# Side-chain replacements in a minibinder against a Sphingobacterium DUF2383 protein

A leucine lay exposed among charged and polar side chains on one helix of the target, a DUF2383 domain-containing protein from Sphingobacterium. A 63-residue, two-helix minibinder covered this residue and the surface beyond it. All structures and effects on binding described here were computed, not measured.

Target sequence: MPELEKRLKLLVQAISANATRLEGYRWASEHAVSKGHVGLRKVFLDKMQKSIDFRLQFNALAMALGSLEEVCAPGEGEMARKFFAMGSNVGKEDINDVLLHCRRIERGFTESYLSIMAQSHGFFPALVEVLHEQLIVQQAQDQKL

Starting binder sequence: MMSEKTLKKLIKLKDRVTKRLKKISSSDDSSDDEDNFQLALIDLKEAILDAIIEYFIEVSKAS

This is the structural model for those sequences.
Amino acid sequence: MPELEKRLKLLVQAISANATRLEGYRWASEHAVSKGHVGLRKVFLDKMQKSIDFRLQFNALAMALGSLEEVCAPGEGEMARKFFAMGSNVGKEDINDVLLHCRRIERGFTESYLSIMAQSHGFFPALVEVLHEQLIVQQAQDQKL
Amino acid sequence: MMSEKTLKKLIKLKDRVTKRLKKISSSDDSSDDEDNFQLALIDLKEAILDAIIEYFIEVSKAS
């Protein structure tokens, strides 16, 4: 089943992109400075919610392929947590460092989605549609900054 | 392991948490207490969804 395996690898990449985004905004929400920045932590929490919802759509596609267990391997969320748990930086973060990380998170997320869409075009159109719709939601969230 | 009855209760709880989060997200108010509550609901929603996913994985193995 090389075709099924390739589709599952693309789904795992999309799930991993959302695990990275979720843990990045969890880190940001924990380090956000509320003084003078009313509502900033709430923006981070809202983005965490969306990444949970985004991931579920890929779980649904995997279930439709009869392969839900195959995309739920636990390693990639843990890797994302380890990256942000480089807690050696916790006491040094000011709000500008947090915002810089958030921009890197969003750019990496968008680049991952565009790469997955390019690999899926003409091959996995259901995945392309989901990724495209989710990018629209992501752009709407960014305009509220 | 989880019964279908318990699954239905978890889905209802997930829907209630989702509705509460939507109200919080649409509110202009922000405070440390409200943000802490929103985070707790996010964590709860994730845990419920993981349990629901595990149920469907186990059901597929039993088939």

In the starting model, that leucine, target L45, met D35, Q38, L39 and I42 of the binder's second helix. This helix continued past target R26, D53 and R55, forming salt bridges, to a largely nonpolar patch around M63 and L68. The binder's first helix contacted target K42, D46 and Q49.

Variant 1. For binding to the target, Q38D/D50H was predicted to be very harmful. Binder Q38 had rested on target L45 and hydrogen-bonded to D46 and Q49, while binder D50 had paired with target R55. The variant could not be placed reliably on the target. An acid introduced near target D46 and the loss of the acid facing R55 were both plausible causes.

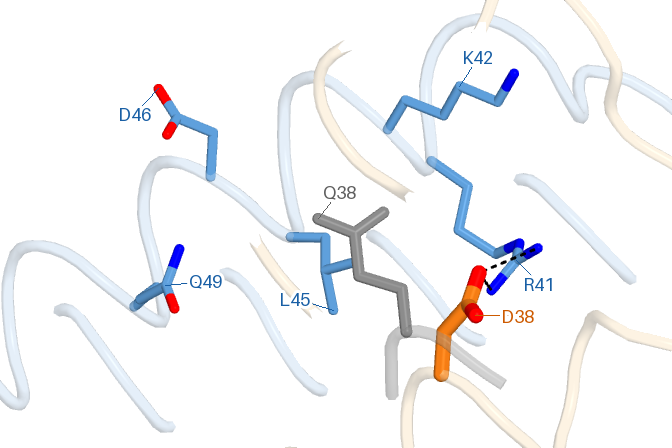
Q38D is shown with target R41, K42, L45, D46 and Q49, with the old side chain in gray, the new one in orange and target residues in blue. Throughout, dashed lines are the polar contacts of just the one model drawn; the discussion ignores those that don't recur across predictions.

Variant 2. With I42Y, binding was expected to decrease sharply relative to the starting design. Binder I42 had fitted against target L45 and Q49, and no dependable bound arrangement emerged with tyrosine. The larger aromatic ring probably could not fit between the closely packed helices.

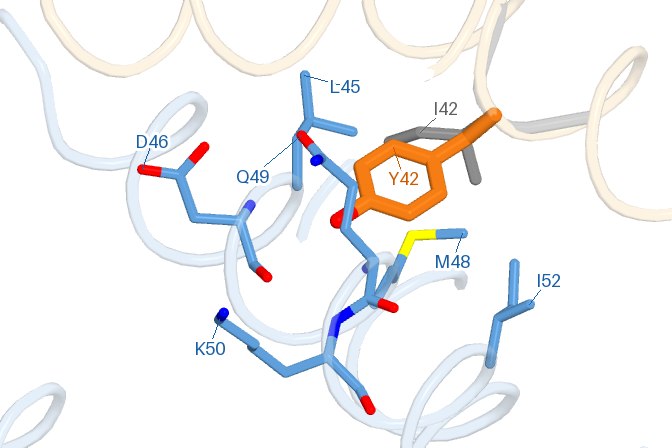
I42Y is laid onto the earlier design's pose, beside target L45, M48, Q49 and I52.

Variant 3. When I24L was made, predicted binding was comparable to that of the starting design. Binder residue 24 hydrogen-bonded to target K42 through its backbone, which leucine did as well as isoleucine. Binder I42 gained contact with target M48 without evident benefit, and the replacement was not kept.

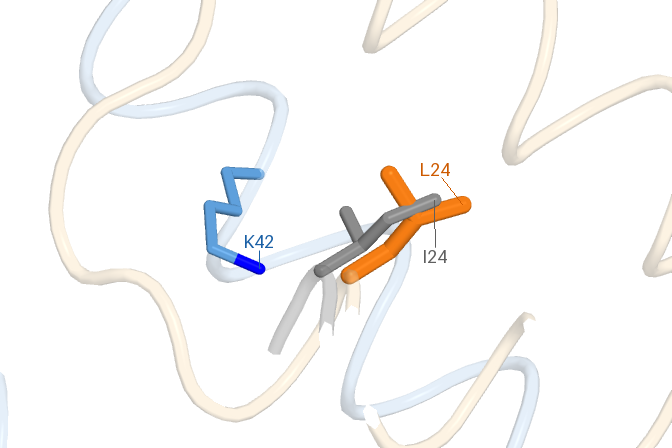
I24L is shown with target K42.

Variant 4. L21D/N36Q was strongly detrimental to modelled binding. Binder L21 had leaned on target Q49, and binder N36 had hydrogen-bonded to target R41. The variant gave no trustworthy complex. Exchanging a nonpolar contact for a charge may have been costly, although the longer amide at position 36 could also have contributed.

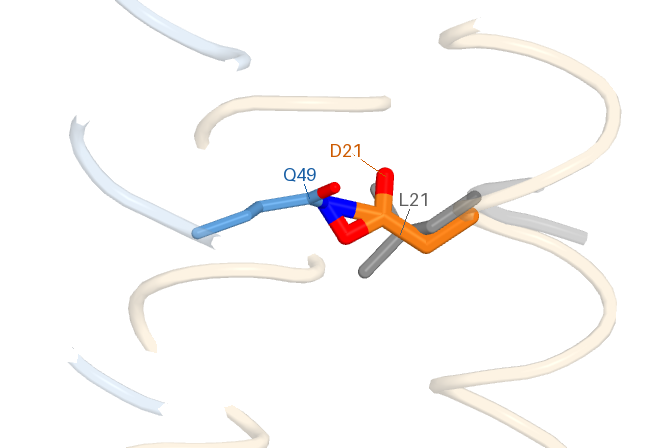
L21D is shown with target Q49.

Variant 5. Once S30V/I53Q was introduced, binding was expected to fall far below that of the starting design. S30, in the binder's loop, had only grazed target G39 and K42, whereas binder I53 had packed against target N59 and L68. The variant's placement was too uncertain for its contacts to explain the loss.

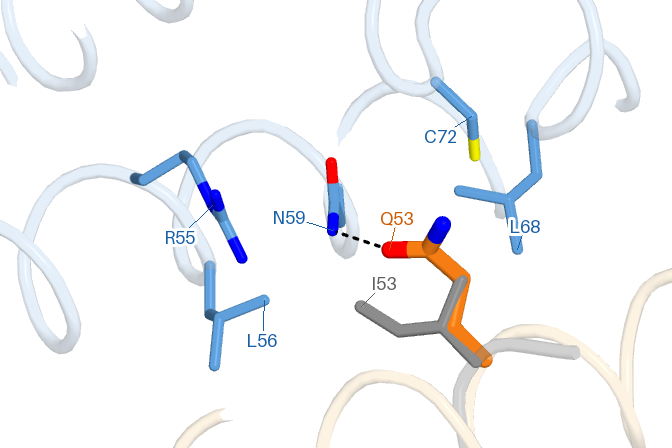
I53Q is shown with target R55, L56, N59, L68 and C72.

Variant 6. With S25G/I53Q, predicted binding was poorer. Glycine removed the hydrogen bonds from binder S25 to target D46 and Q49. Binder Q53 traded the isoleucine's contacts for a hydrogen bond to target R55 and packing against C72. The binder shifted, gaining some contacts but losing others, including its salt bridge to target E69. Neither replacement could be blamed alone, and the starting design was retained.

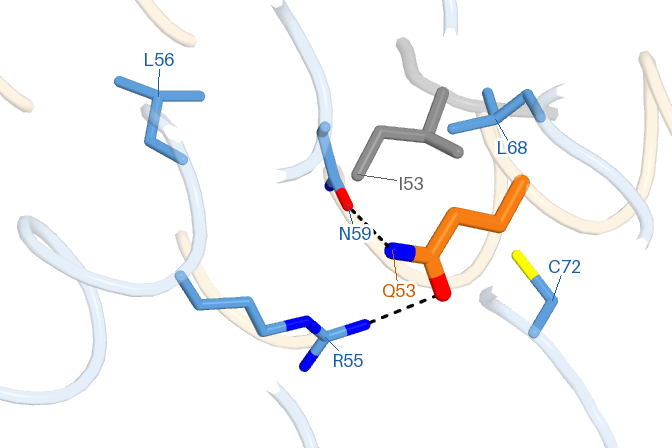
I53Q is shown among target R55, L56, N59, L68 and C72.

Variant 7. For binding to the target, K61R was predicted to be beneficial. Both lysine and arginine, near the end of the binder's second helix, formed a salt bridge with target E69. Arginine's broad guanidinium group may have engaged the carboxylate with better geometry. This variant became the best design so far.

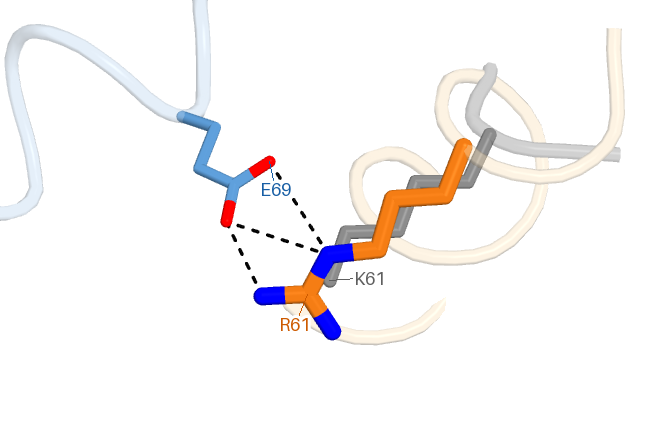
K61R is shown with target E69.

Variant 8. With R61E, binding was expected to decrease greatly relative to the best design so far. The salt bridge to target E69 gave way to two neighbouring negative charges, and new contact between binder S30 and target K42 did not compensate. Together with K61R, this suggested a preference for positive charge at position 61.

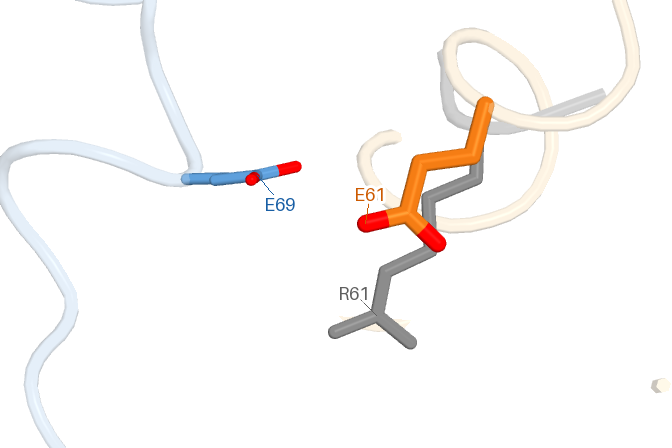
R61E is shown with target E69.

Variant 9. When N36D/Q38N was made, computed binding was much poorer. Binder D36 turned a hydrogen bond with target R41 into a salt bridge. However, the shorter N38 scarcely reached target L45 and lost the hydrogen bonds to D46 and Q49, as did binder S25. Disruption of this network probably outweighed the new charge pair.

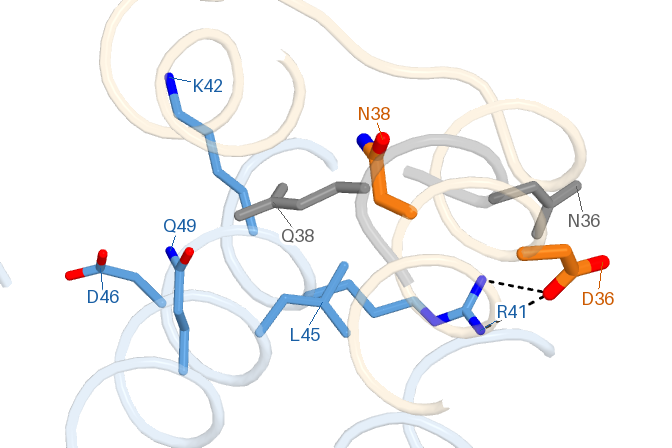
N36D/Q38N is shown with target R41, K42, L45, D46 and Q49.

Variant 10. D35E/E46D was predicted to be severely harmful to binding. Binder D35 had lain against target R41 and L45, and binder E46 had bridged to target R26 and R55 while touching I52. No reliable complex was obtained. Both replacements preserved charge, which suggested that side-chain length mattered at one or both positions.

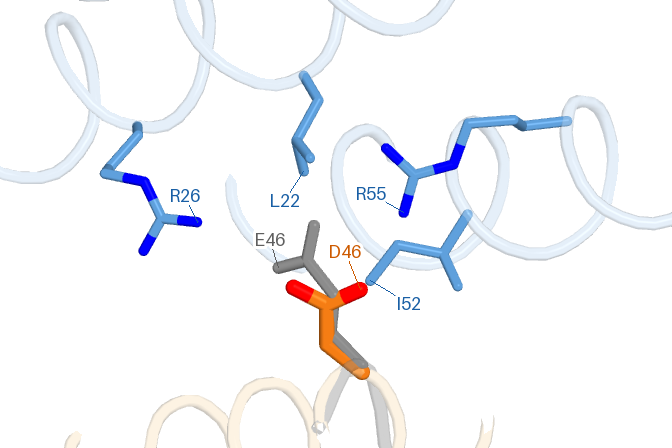
E46D is laid onto the earlier design's pose, beside target L22, R26, I52 and R55.

Variant 11. Once L21I/K22Q was introduced, binding was expected to decrease relative to the best design so far. Binder I21 still touched target Q49, and position 22 had no lasting target contact before or after. Binder S25 nevertheless lost its hydrogen bonds to target D46 and Q49, and binder D35 left target L45. The β-branched isoleucine may have altered how the first helix sat, but its effect was not isolated.

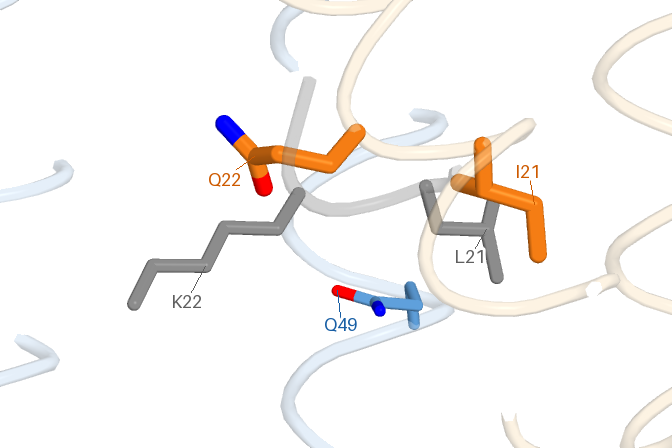
L21I/K22Q is shown with target Q49.

Variant 12. With L21Q, predicted binding was far poorer. Binder Q21 kept the packing against target Q49 and added a hydrogen bond to it, but binder S25 and Q38 lost theirs to the same residue. The new amide apparently competed with an existing network that leucine had left undisturbed.

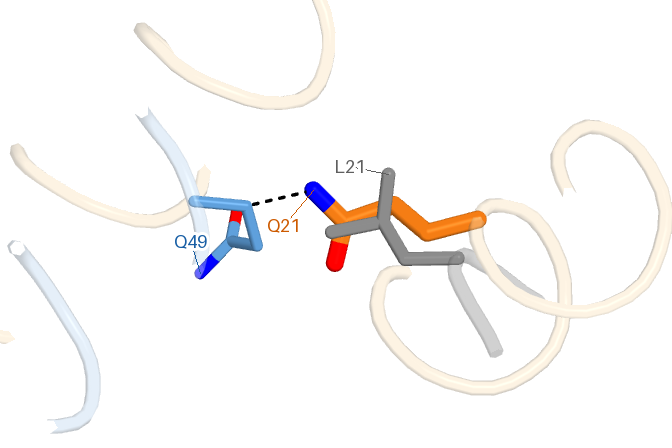
L21Q is shown with target Q49.

Variant 13. For binding to the target, K22E/D35N was predicted to be highly beneficial. Binder N35 preserved the packing against target R41 and L45 and added a hydrogen bond to the backbone of V38, consistent with an amide's ability to donate where a carboxylate cannot. Binder S30 also settled against target V38. Position 22 still made no persistent contact, although its charge reversal could have acted at a distance. Both replacements were carried forward.

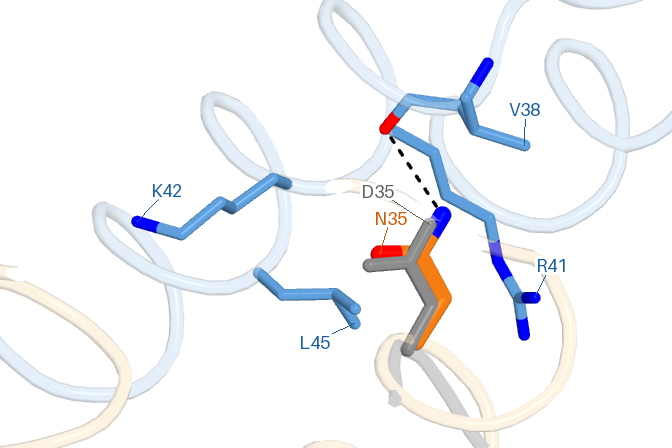
D35N is shown with target V38, R41, K42 and L45.

Variant 14. With E34V/S60K, binding was expected to increase relative to the best design so far. Neither original residue had engaged the target steadily, nor did V34. The longer binder K60 reached the backbone of G66, in a target loop, and formed a hydrogen bond. That bond was a plausible source of the gain, though a contribution from E34V was not excluded. Both replacements were kept.

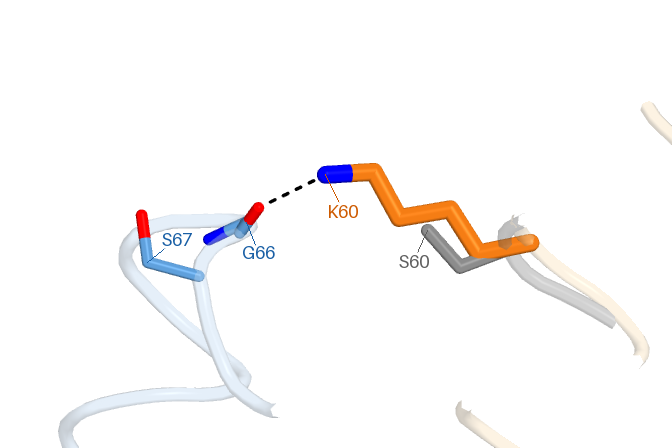
S60K is shown with target G66 and S67.

Variant 15. When D43N/I53E was made, modelled binding was comparable to that of the best design so far. At binder position 43, the salt bridge to target R26 became a hydrogen bond. Binder E53 gave up target L68 for a salt bridge with R55, a hydrogen bond to N59 and contact with C72. Among other changes, binder E46 approached the like-charged target E23. Gains and losses appeared to cancel, and the pair was not adopted.

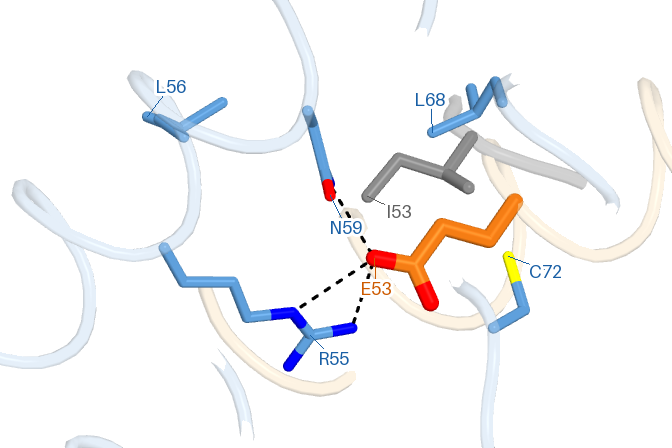
I53E is shown with target R55, L56, N59, L68 and C72.

Variant 16. Q38E/L39V was very damaging to predicted binding. Both binder positions still rested on target L45, but E38 lost the glutamine's hydrogen bonds to target D46 and Q49 and placed a negative charge beside D46. Repulsion was a likely cause, although this variant could not separate it from the effect of the smaller valine.

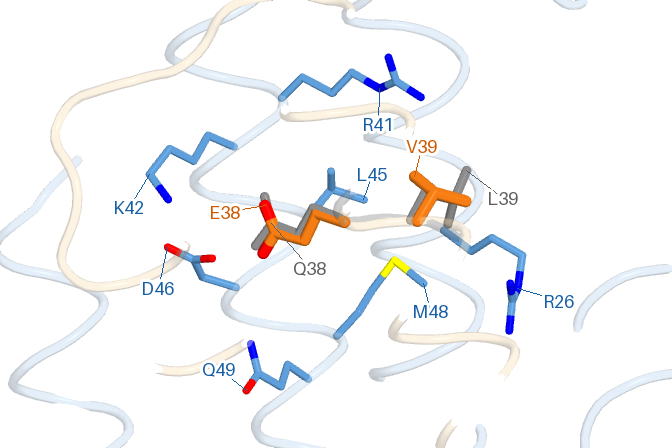
Q38E/L39V is shown with target R41, K42, L45, D46, M48 and Q49.

Variant 17. Once L49G was introduced, binding was expected to decline from that of the best design so far. Binder L49 had covered target L56, and glycine offered no stable contact. The salt bridge from binder D50 to target R55 and the contact of binder I57 with target C72 also disappeared. Lost nonpolar surface and a more flexible helix may both have contributed.

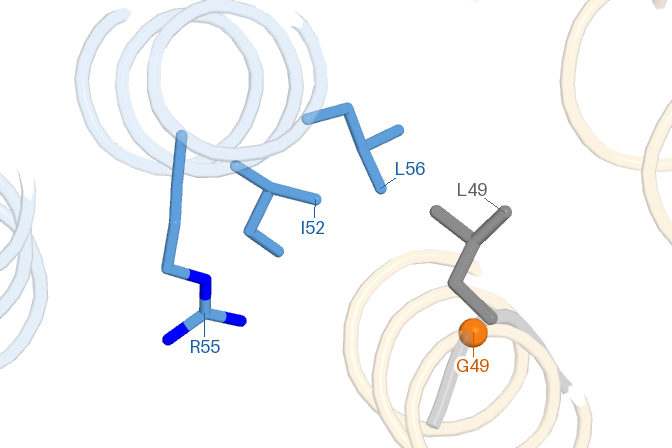
L49G is shown with target I52, R55 and L56.

Variant 18. With D32V, predicted binding was about the same. Either residue at binder position 32 only brushed target V38 and R41. Binder S30 and N35 lost their contacts with target V38 at no clear cost, which cautioned against crediting the gain in variant 13 to those contacts alone. The replacement was not retained.

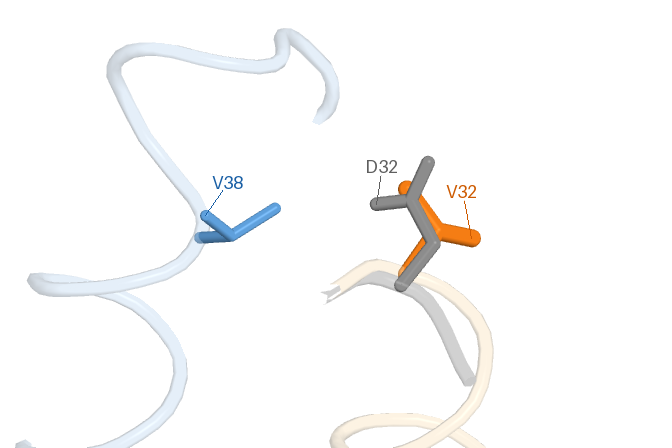
D32V is shown with target V38.

Variant 19. For binding to the target, Q38E alone was predicted to be very harmful. Binder E38 again stayed on target L45 but lost the hydrogen bonds to D46 and Q49 and faced the negative charge of D46. Backbone hydrogen bonds from binder S25 and S27 to target K42 were also lost. Exchanging this amide for an acid thus sufficed for a large penalty without L39V.

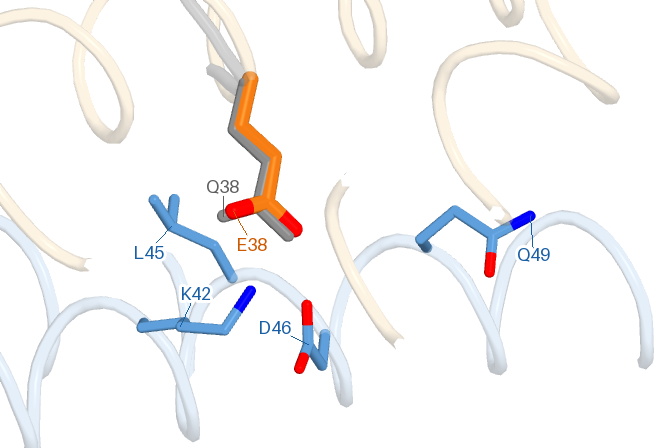
Q38E is shown with target K42, L45, D46 and Q49.

The best design overall was variant 14, which carried K22E/E34V/D35N/S60K/K61R. It was predicted to bind far better than the starting design, and its interface was modelled with confidence.

Final binder sequence: MMSEKTLKKLIKLKDRVTKRLEKISSSDDSSDDVNNFQLALIDLKEAILDAIIEYFIEVKRAS

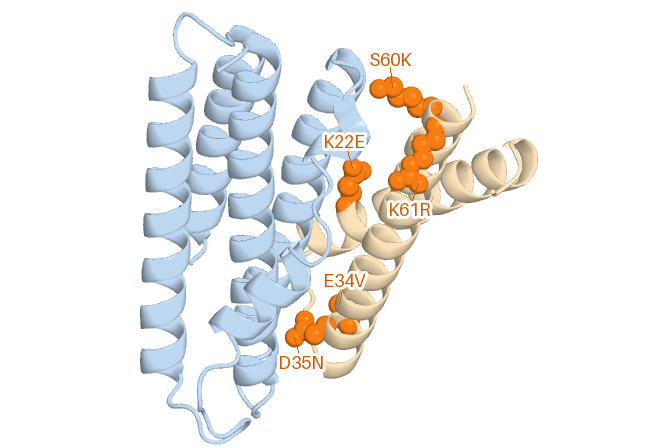
The final complex is shown with the target in pale blue, the binder in pale orange and the side chains that differ from the start as orange spheres.

Overall, the predictions favored an intact hydrogen-bond network from binder Q38 and S25 to target D46 and Q49, flanked by leucine at binder position 21. Every variant that shortened Q38 or made it acidic fared much worse. The favored design also had aliphatic side chains at binder positions 39 and 42 against target L45, and at 49 against L56. Binder F56 and I57 covered target M63, L68 and C72 but were never varied.

Around this core, the predictions favored a positive residue at binder position 61, preferably arginine, opposite target E69. Binder N35 and K60 reached the target backbone, although each was favored only alongside a second replacement. The best design kept acids at binder positions 43, 46 and 50 facing target R26 and R55, and lysine at 45 facing target D53. Binder positions 24 and 32 tolerated the replacements tried, as did 43 and 53 in the D43N/I53E pair. The predictions argued against acids beside target D46 or E69, a bulky ring at binder position 42, glycine at 49 and polar side chains at 21, where an added hydrogen bond came at the expense of existing ones.